The target is a ubiquitin-like domain-containing protein from the nematode Steinernema hermaphroditum, possibly just one domain of it. The site spans several strands, neighboring loops and the C-terminal tail, and the binder is a nanobody, numbered sequentially rather than by an antibody scheme. All structures and binding effects here come from computation, not experiment.

Target sequence: MFMTEQSLLLYVICLGPDNQELHARINIRCEMNYVRQEYARHFGYNPDMLTIFYKDREVGGHDTPMTLGMTGLNEELEFYTHSIGDPFE

Starting nanobody: QVQLQESGGGLVQAGGSLRLSCTYSGQTGSILRMGWFRQAPGKERETVATIRLYDGSTQYADAVKGRFTISRDNAKDTVYLEMNSLKPEDTAVYYCASEDRGDRYTSEVNWGQGTQVTVSS

Predicted complex (target, then binder):
């Protein structure tokens, strides 16, 4: 008996600077690097300068909704970029 | 907010070693990176070493590669700078800093008070 492998879609709200909000339906196996690239493309960021958080945890590029334990609708991802003049650049 | 406390500075002979410590407290879940920076008299503050808390990856200024090591102890909420083969040119006030998540989805930087390192000939 197979567990269904069909894409389970989650509704994800990507929150970022300047009230830039992106709503996406992604499958449970979608790697977060793809979400990062889409957010960056949509709003004109360099994807390498974006750091993603899910709740209080930083998200790696190979994380998926499954590895992050996302189970609900309207899951939120937070996208952070460097301040101008940040000495850590 | 994140609060930073440095310790471990002092006077040491050239060729010697010191270990600096930076203990962080407060909203530490917001920290993206920690770093050590230094400022010698009459010079601009410069990066010495940084560490990303997510994966422990590090970066070093060319002038300290092979001599200095940044590390962390998550159980003690402390970042270290091990300084070996010290040179008079390493004399400076050393600052710990954190890069944290900010309110507007941009990073914020918090600075320690600094600790003096003096390397004599």
């Amino acid at each position: 008996m197979f567990m269904t492998e069909q894409s389970l879609l989650l509704y994800v709200i990507c929150l970022g600077p300047d009230n830039q909000e992106l709503h996406a339906r992604i499958n449970i196996r979608c790697e977060m690097n793809y979400v990062r690239q889409e957010y960056a493309r949509h709003f004109g960021y360099n994807p390498d300068m974006l750091t993603i958080f899910y709740k209080d945890r930083e998200v790696g590029g190979h994380d998926t909704p499954m590895t992050l334990g996302m189970t609900g609708l309207n899951e939120e991802l937070e996208f952070y970029t460097h301040s101008i003049g940040d000495p850590f650049e | 907010q994140v609060q930073l406390q440095e310790s471990g500075g002092g006077l040491v002979q050239a060729g010697g070693s010191l270990r600096l410590s930076c203990t962080y407290s407060g909203q530490t879940g917001s920290i993206l990176r920690m770093g050590w920076f230094r400022q010698a008299p009459g010079k601009e503050r410069e990066t010495v070493a940084t560490i990303r808390l997510y994966d422990g990856s590090t970066q070093y200024a060319d002038a300290v590669k092979g001599r200095f090591t940044i590390s962390r102890d998550n159980a003690k909420d402390t970042v270290y700078l091990e300084m070996n083969s010290l040179k008079p040119e390493d004399t400076a006030v050393y600052y710990c800093a954190s890069e944290d998540r900010g309110d507007r989805y941009t990073s914020e930087v918090n600075w320690g008070q600094g600790t003096q390192v003096t390397v004599s000939s």

Every mutation is in the binder. Each mutant is built on and compared with the baseline, the best design up to that point.

Does Y54R with S107T leave binding intact? Yes, and it is predicted to improve it, so both enter the baseline. In CDR2, Tyr54 only rests against the target's Glu58, while arginine adds a salt bridge. In CDR3, Thr107 keeps serine's hydrogen bonds to the target's Thr81 backbone and Asp86, and also touches His82. Either change could explain the gain.

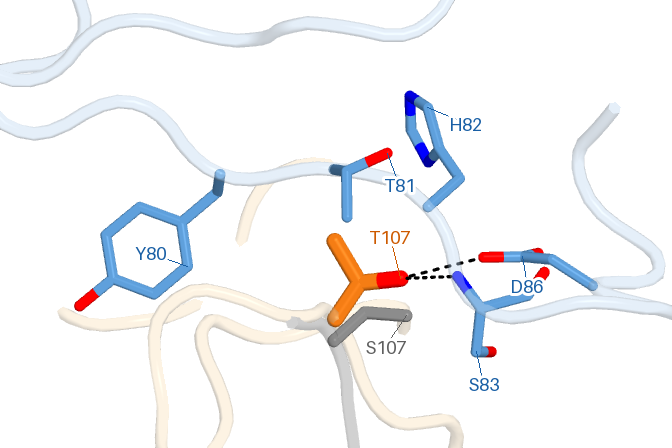
S107T beside target Thr81, His82 and Asp86, with the old side chain gray, the new one orange and target residues blue. Here and below, any dashes link polar atoms that lie close in one sampled model; a bond that most other predictions lack is treated as absent in the text.

How should T50S with S98Y rank against the baseline? Below it, in predicted binding. CDR2 position 50 still touches the target's Phe88, and CDR3 position 98 still only grazes it. Those contacts explain little, though the binder's Thr107 loses its touch on the target's His82.

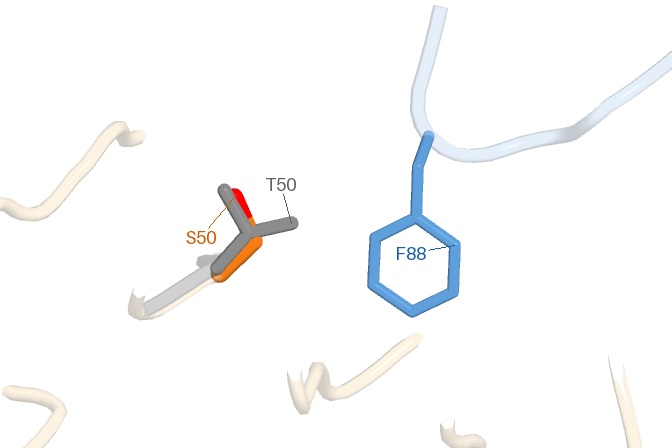
T50S beside target Phe88.

Is R101F with T107S a good idea or a bad one? Bad: predicted binding drops steeply. In CDR3, Arg101 lies against the target's Phe53 and Tyr80 while forming salt bridges with Asp56 and Glu78. Phenylalanine keeps the aromatic contacts but cannot pair with acids. Ser107 remains well hydrogen-bonded, so the lost charge is the likelier cause.

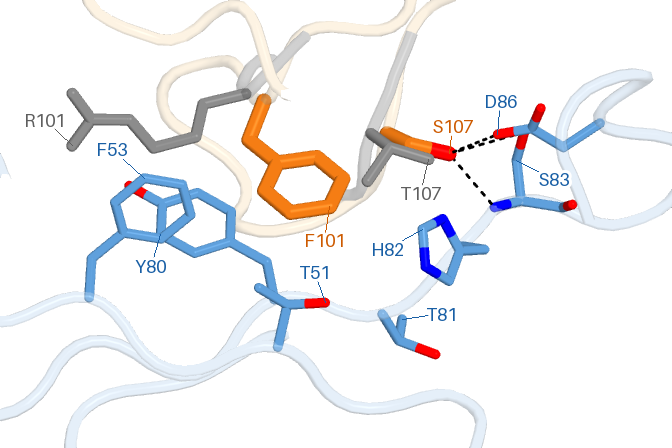
R101F and T107S with target Phe53, Tyr80, Thr81 and Asp86.

Is L32I an upgrade over the baseline? Yes, a large predicted upgrade, and it is kept. Both side chains at this CDR1 position touch the target's Thr51 and Phe53, but the binder gains hydrogen bonds elsewhere, from Arg52 to target Thr51 and from Arg101 to the target's Lys55 backbone. Isoleucine's branching near the backbone may seat the neighboring loops better.

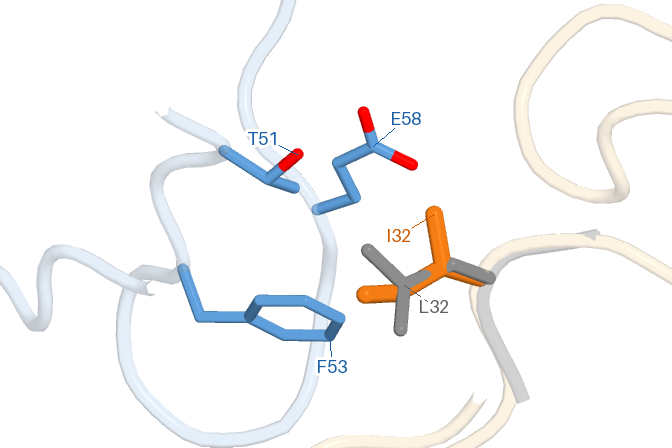
L32I with target Thr51, Phe53 and Glu58.

Does E99R with T106R leave binding intact? No, it is predicted to impair it. In CDR3, Arg99 replaces a like-charge approach to the target's Asp86 with salt bridges to Asp86 and Glu89, and Arg106 pairs with Asp18. However, the binder's Arg33, Arg52 and Thr107 lose hydrogen bonds, so the new pairings may disturb an already good arrangement.

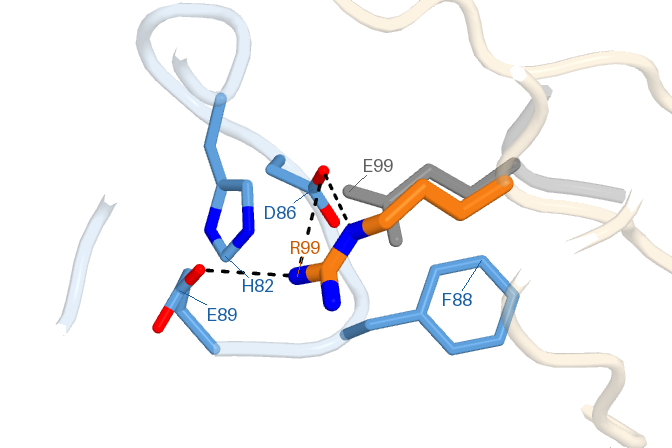
E99R with target His82, Asp86, Phe88 and Glu89.

Where does R33P with T106R rank? Far below the baseline in predicted binding. In CDR1, Arg33 hydrogen-bonds to the target's His82 and Phe88 backbone, whereas proline merely touches His82. Arg106 again pairs with target Asp18, but the pose shifts and the binder's framework Phe37 leaves the target's Pro87 and Phe88.

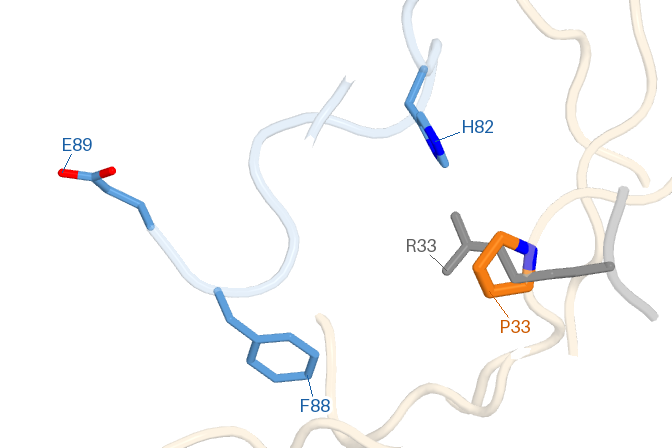
R33P with target His82, Phe88 and Glu89.

Is R33P alone a good idea? No, modelled binding drops. Proline now meets the target's Ile84, and the binder's Phe37 and Thr50 lose Phe88 as the pose moves. Proline is thus enough to displace the binder, perhaps through its short reach or rigid backbone, and T106R appears to deepen the previous loss.

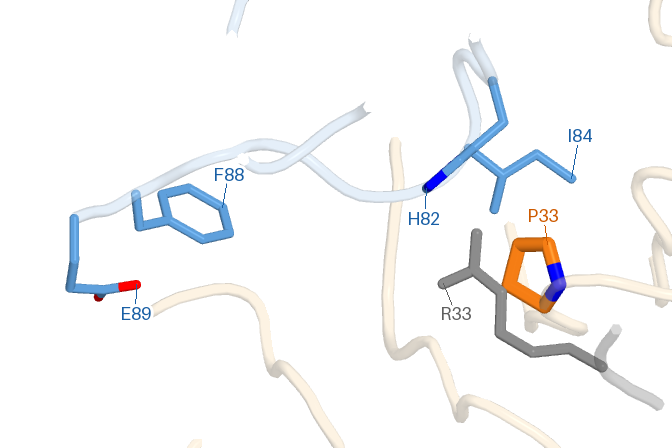
R33P with target His82, Ile84 and Phe88.

Is Y105F with T107S an upgrade? No, it is a predicted downgrade. In CDR3, Phe105 keeps tyrosine's contacts with the target's Leu15, Gly16, Pro17, Glu78 and Tyr80, and its backbone bond to Thr81. Ser107 no longer touches the target's His82, which hints that threonine's methyl group is useful.

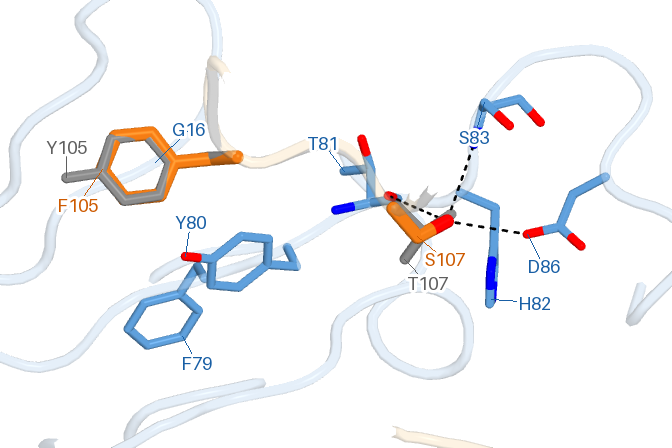
Y105F and T107S with target Gly16, Tyr80, Thr81 and His82.

Does R33K with Y105F leave binding intact? Yes, essentially untouched in the prediction, and the baseline stays. Lys33 gives up arginine's hydrogen bonds but still lies against the target's Phe88, and Phe105 again matches tyrosine's contacts. Unless the mutations offset each other, the hydroxyl is dispensable, pointing to T107S as the previous mutant's problem.

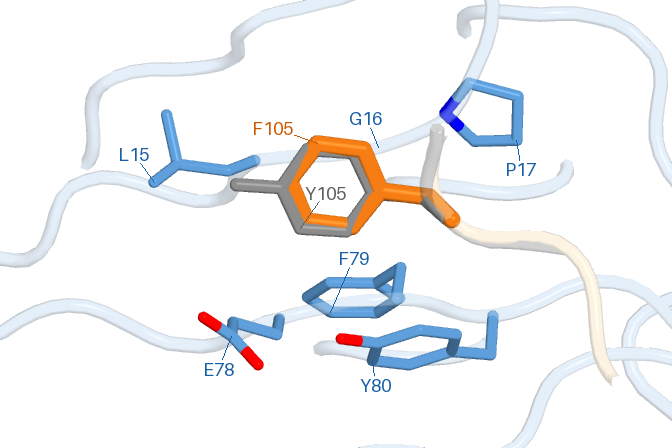
Y105F with target Leu15, Pro17, Glu78 and Tyr80.

How does G35N with R54Y rank? Far below the baseline, as modelled. Tyr54 trades the salt bridge with the target's Glu58 for a hydrogen bond to Asp63. In CDR1, Gly35 skims the target's Phe88, while Asn35 skims Ile84 in a shifted pose. Since the starting pose accommodates Tyr54, crowding by asparagine is the likelier reason for the shift.

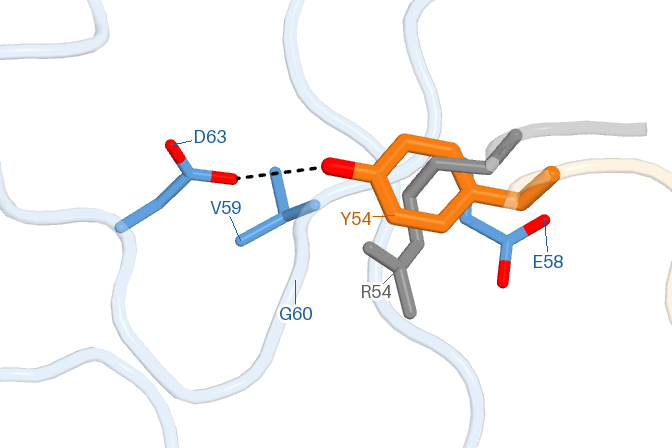
R54Y with target Glu58, Gly60 and Asp63.

Is A97G with Y105R a good idea or a bad one? Bad: binding is expected to fall. In CDR3, glycine removes the methyl that meets the target's Phe88. Arg105 gains a salt bridge to target Glu78, but the binder's Thr107 loses its hydrogen bonds to target Ser83 and Asp86. Either mutation could be responsible.

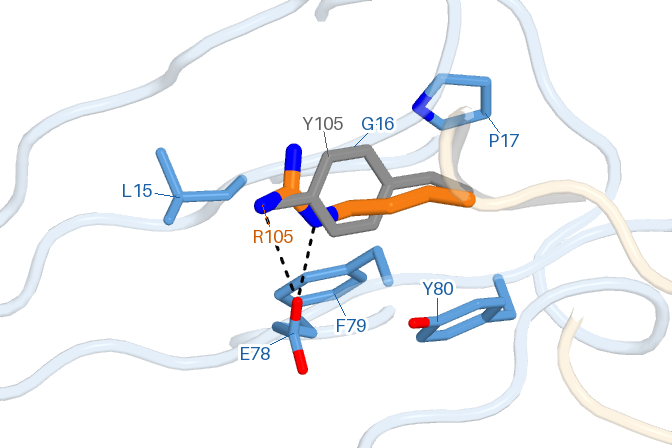
Y105R with target Leu15, Pro17, Glu78 and Tyr80.

Is A97S with E99A an upgrade? No, it is a large predicted downgrade. Both positions still touch the target's Phe88, and Ala99 removes the like charge near Asp86. Yet the binder's Val109 loses Phe88, and Arg52 and Arg101 lose hydrogen bonds. Glu99 may support the loops despite its charge, or serine may sit poorly against an aromatic ring.

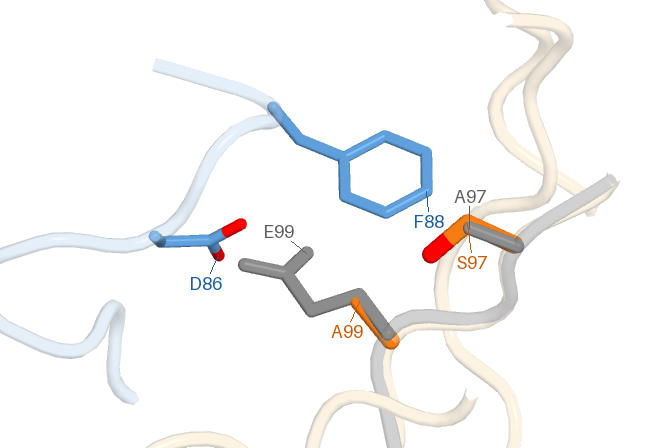
A97S and E99A near target Asp86 and Phe88, with the old binder laid onto the new pose.

Does T28I with G29S leave binding intact? Yes, and predicted binding improves, so both join the baseline. In CDR1, Ser29 settles against the target's Asp56, which glycine only brushes. Position 28 has no lasting target contact either way. Serine offers the visible explanation, though isoleucine might help by shaping the loop.

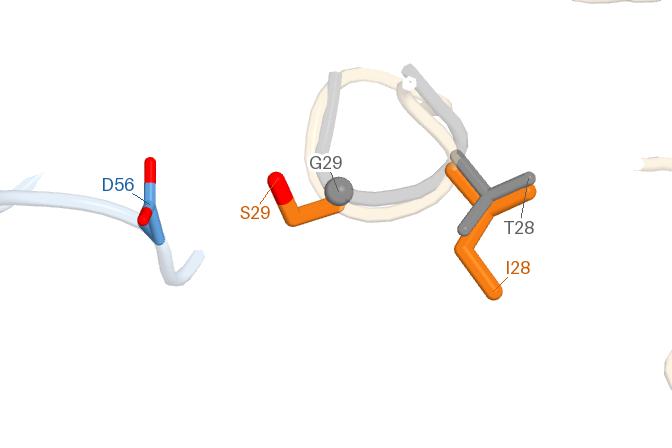
T28I and G29S with target Asp56.

Where does R101L with T106F rank? Below the baseline in computed binding. Leucine keeps the target's Phe53 and Tyr80 but forfeits the salt bridges to Asp56 and Glu78 and the bond to Lys55. Phe106 reaches target Pro17 and Thr81, where threonine makes little contact, but this apparently cannot compensate.

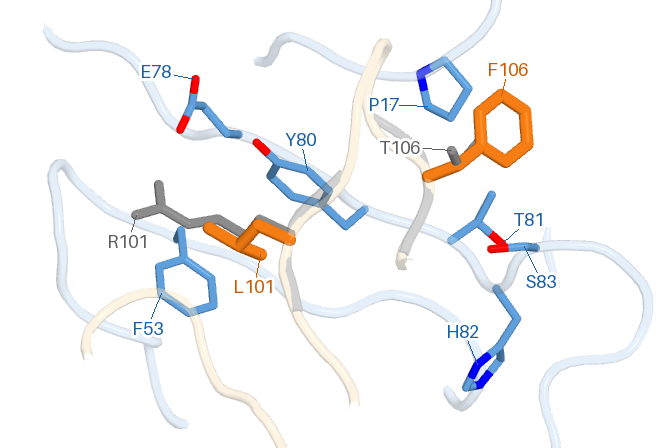
R101L and T106F with target Pro17, Phe53, Glu78 and Tyr80.

Is T50Y with T107W a good idea? No, predicted binding falls sharply. Tyr50 adds a hydrogen bond to the target's Glu89, and Trp107 spreads over Thr51, Phe53 and Tyr80. But position 107 loses its backbone-to-backbone pairing with target Thr81 and its bonds to Ser83 and Asp86. Bulk seems a poor substitute for that network.

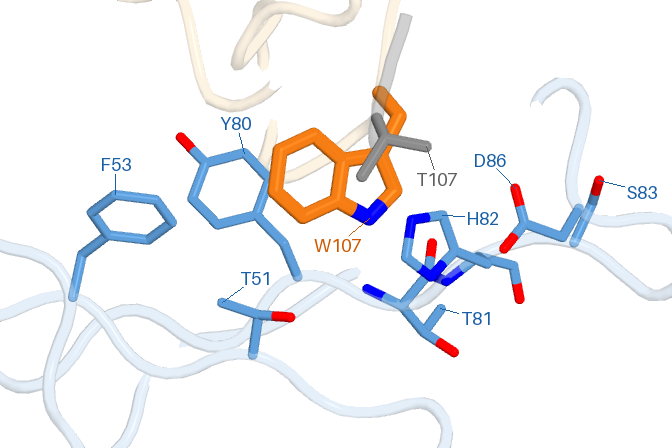
T107W with target Phe53, Tyr80, Thr81 and Asp86.

Is Y105I an upgrade? No, it is a large downgrade in predicted binding. Isoleucine touches the same target patch and adds Phe79, but positions 105 and 107 both lose their backbone-to-backbone bonds with the target's Thr81. Tyrosine, phenylalanine and arginine all keep that bond at 105, so branching near the backbone may misalign this stretch.

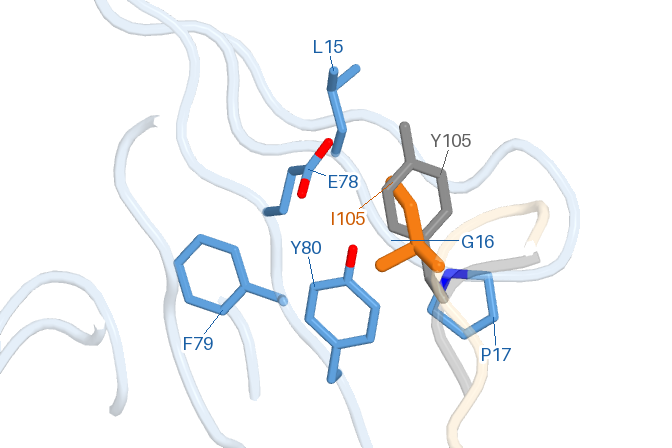
Y105I with target Leu15, Pro17, Phe79 and Tyr80.

Does S30M with R101I leave binding intact? No, it is predicted to weaken it. CDR1 position 30 only brushes the target's Phe53 either way. Ile101 retains the target's Phe53 and Tyr80 but loses Lys55, Asp56 and Glu78. Every nonpolar replacement of Arg101 accompanies a decline, which implicates its polar tip, although none is tested alone.

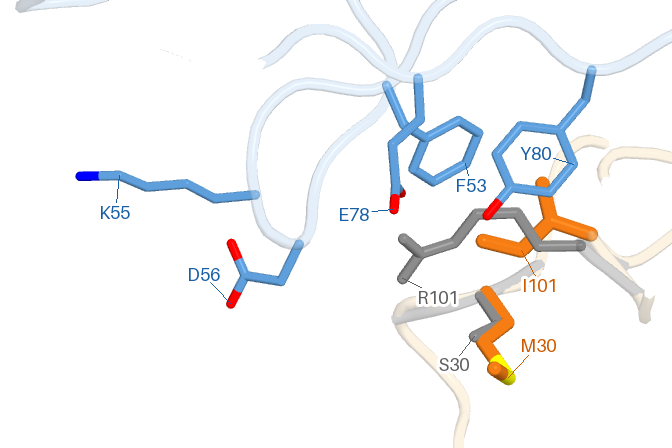
S30M and R101I with target Phe53, Lys55, Asp56 and Glu78.

The best design carries T28I, G29S, L32I, Y54R and S107T. It is predicted to bind far better than the start, with a confidently modelled interface.

Final nanobody: QVQLQESGGGLVQAGGSLRLSCTYSGQISSIIRMGWFRQAPGKERETVATIRLRDGSTQYADAVKGRFTISRDNAKDTVYLEMNSLKPEDTAVYYCASEDRGDRYTTEVNWGQGTQVTVSS

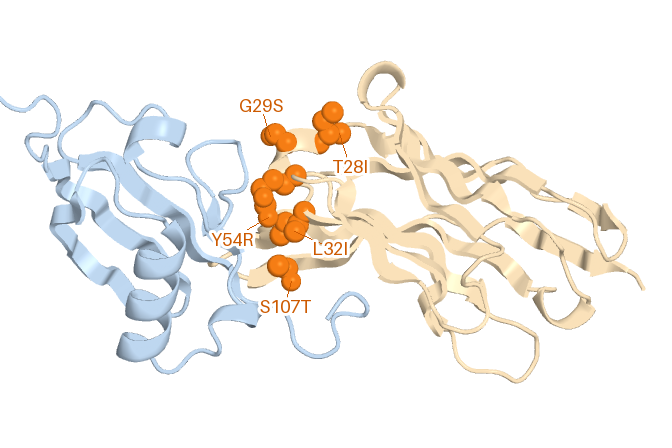
The final complex, target pale blue and binder pale orange, with side chains that differ from the start as orange spheres.

The predictions favor a binder that holds several parts of this target at once. Along the target's Thr81, they favor backbone pairing, with an aromatic ring at binder position 105 and threonine at 107. Around the target's Phe53 and its acidic neighbors Asp56, Glu58 and Glu78, they favor Ile32, the clearest single gain, together with arginines at 52, 54 and 101 and probably Ser29. The target's Pro87 and Phe88 suit the binder's close-fitting group of Phe37, Thr50, Ala97, Val109 and Trp111, with a long basic residue at 33, Gly35 left small and Glu99 retained.

The predictions argue against proline at 33, isoleucine at 105 and, less directly, nonpolar residues at 101 or bulk at 107. They also discourage adding salt bridges at the expense of existing hydrogen bonds or the hold on the target's tail.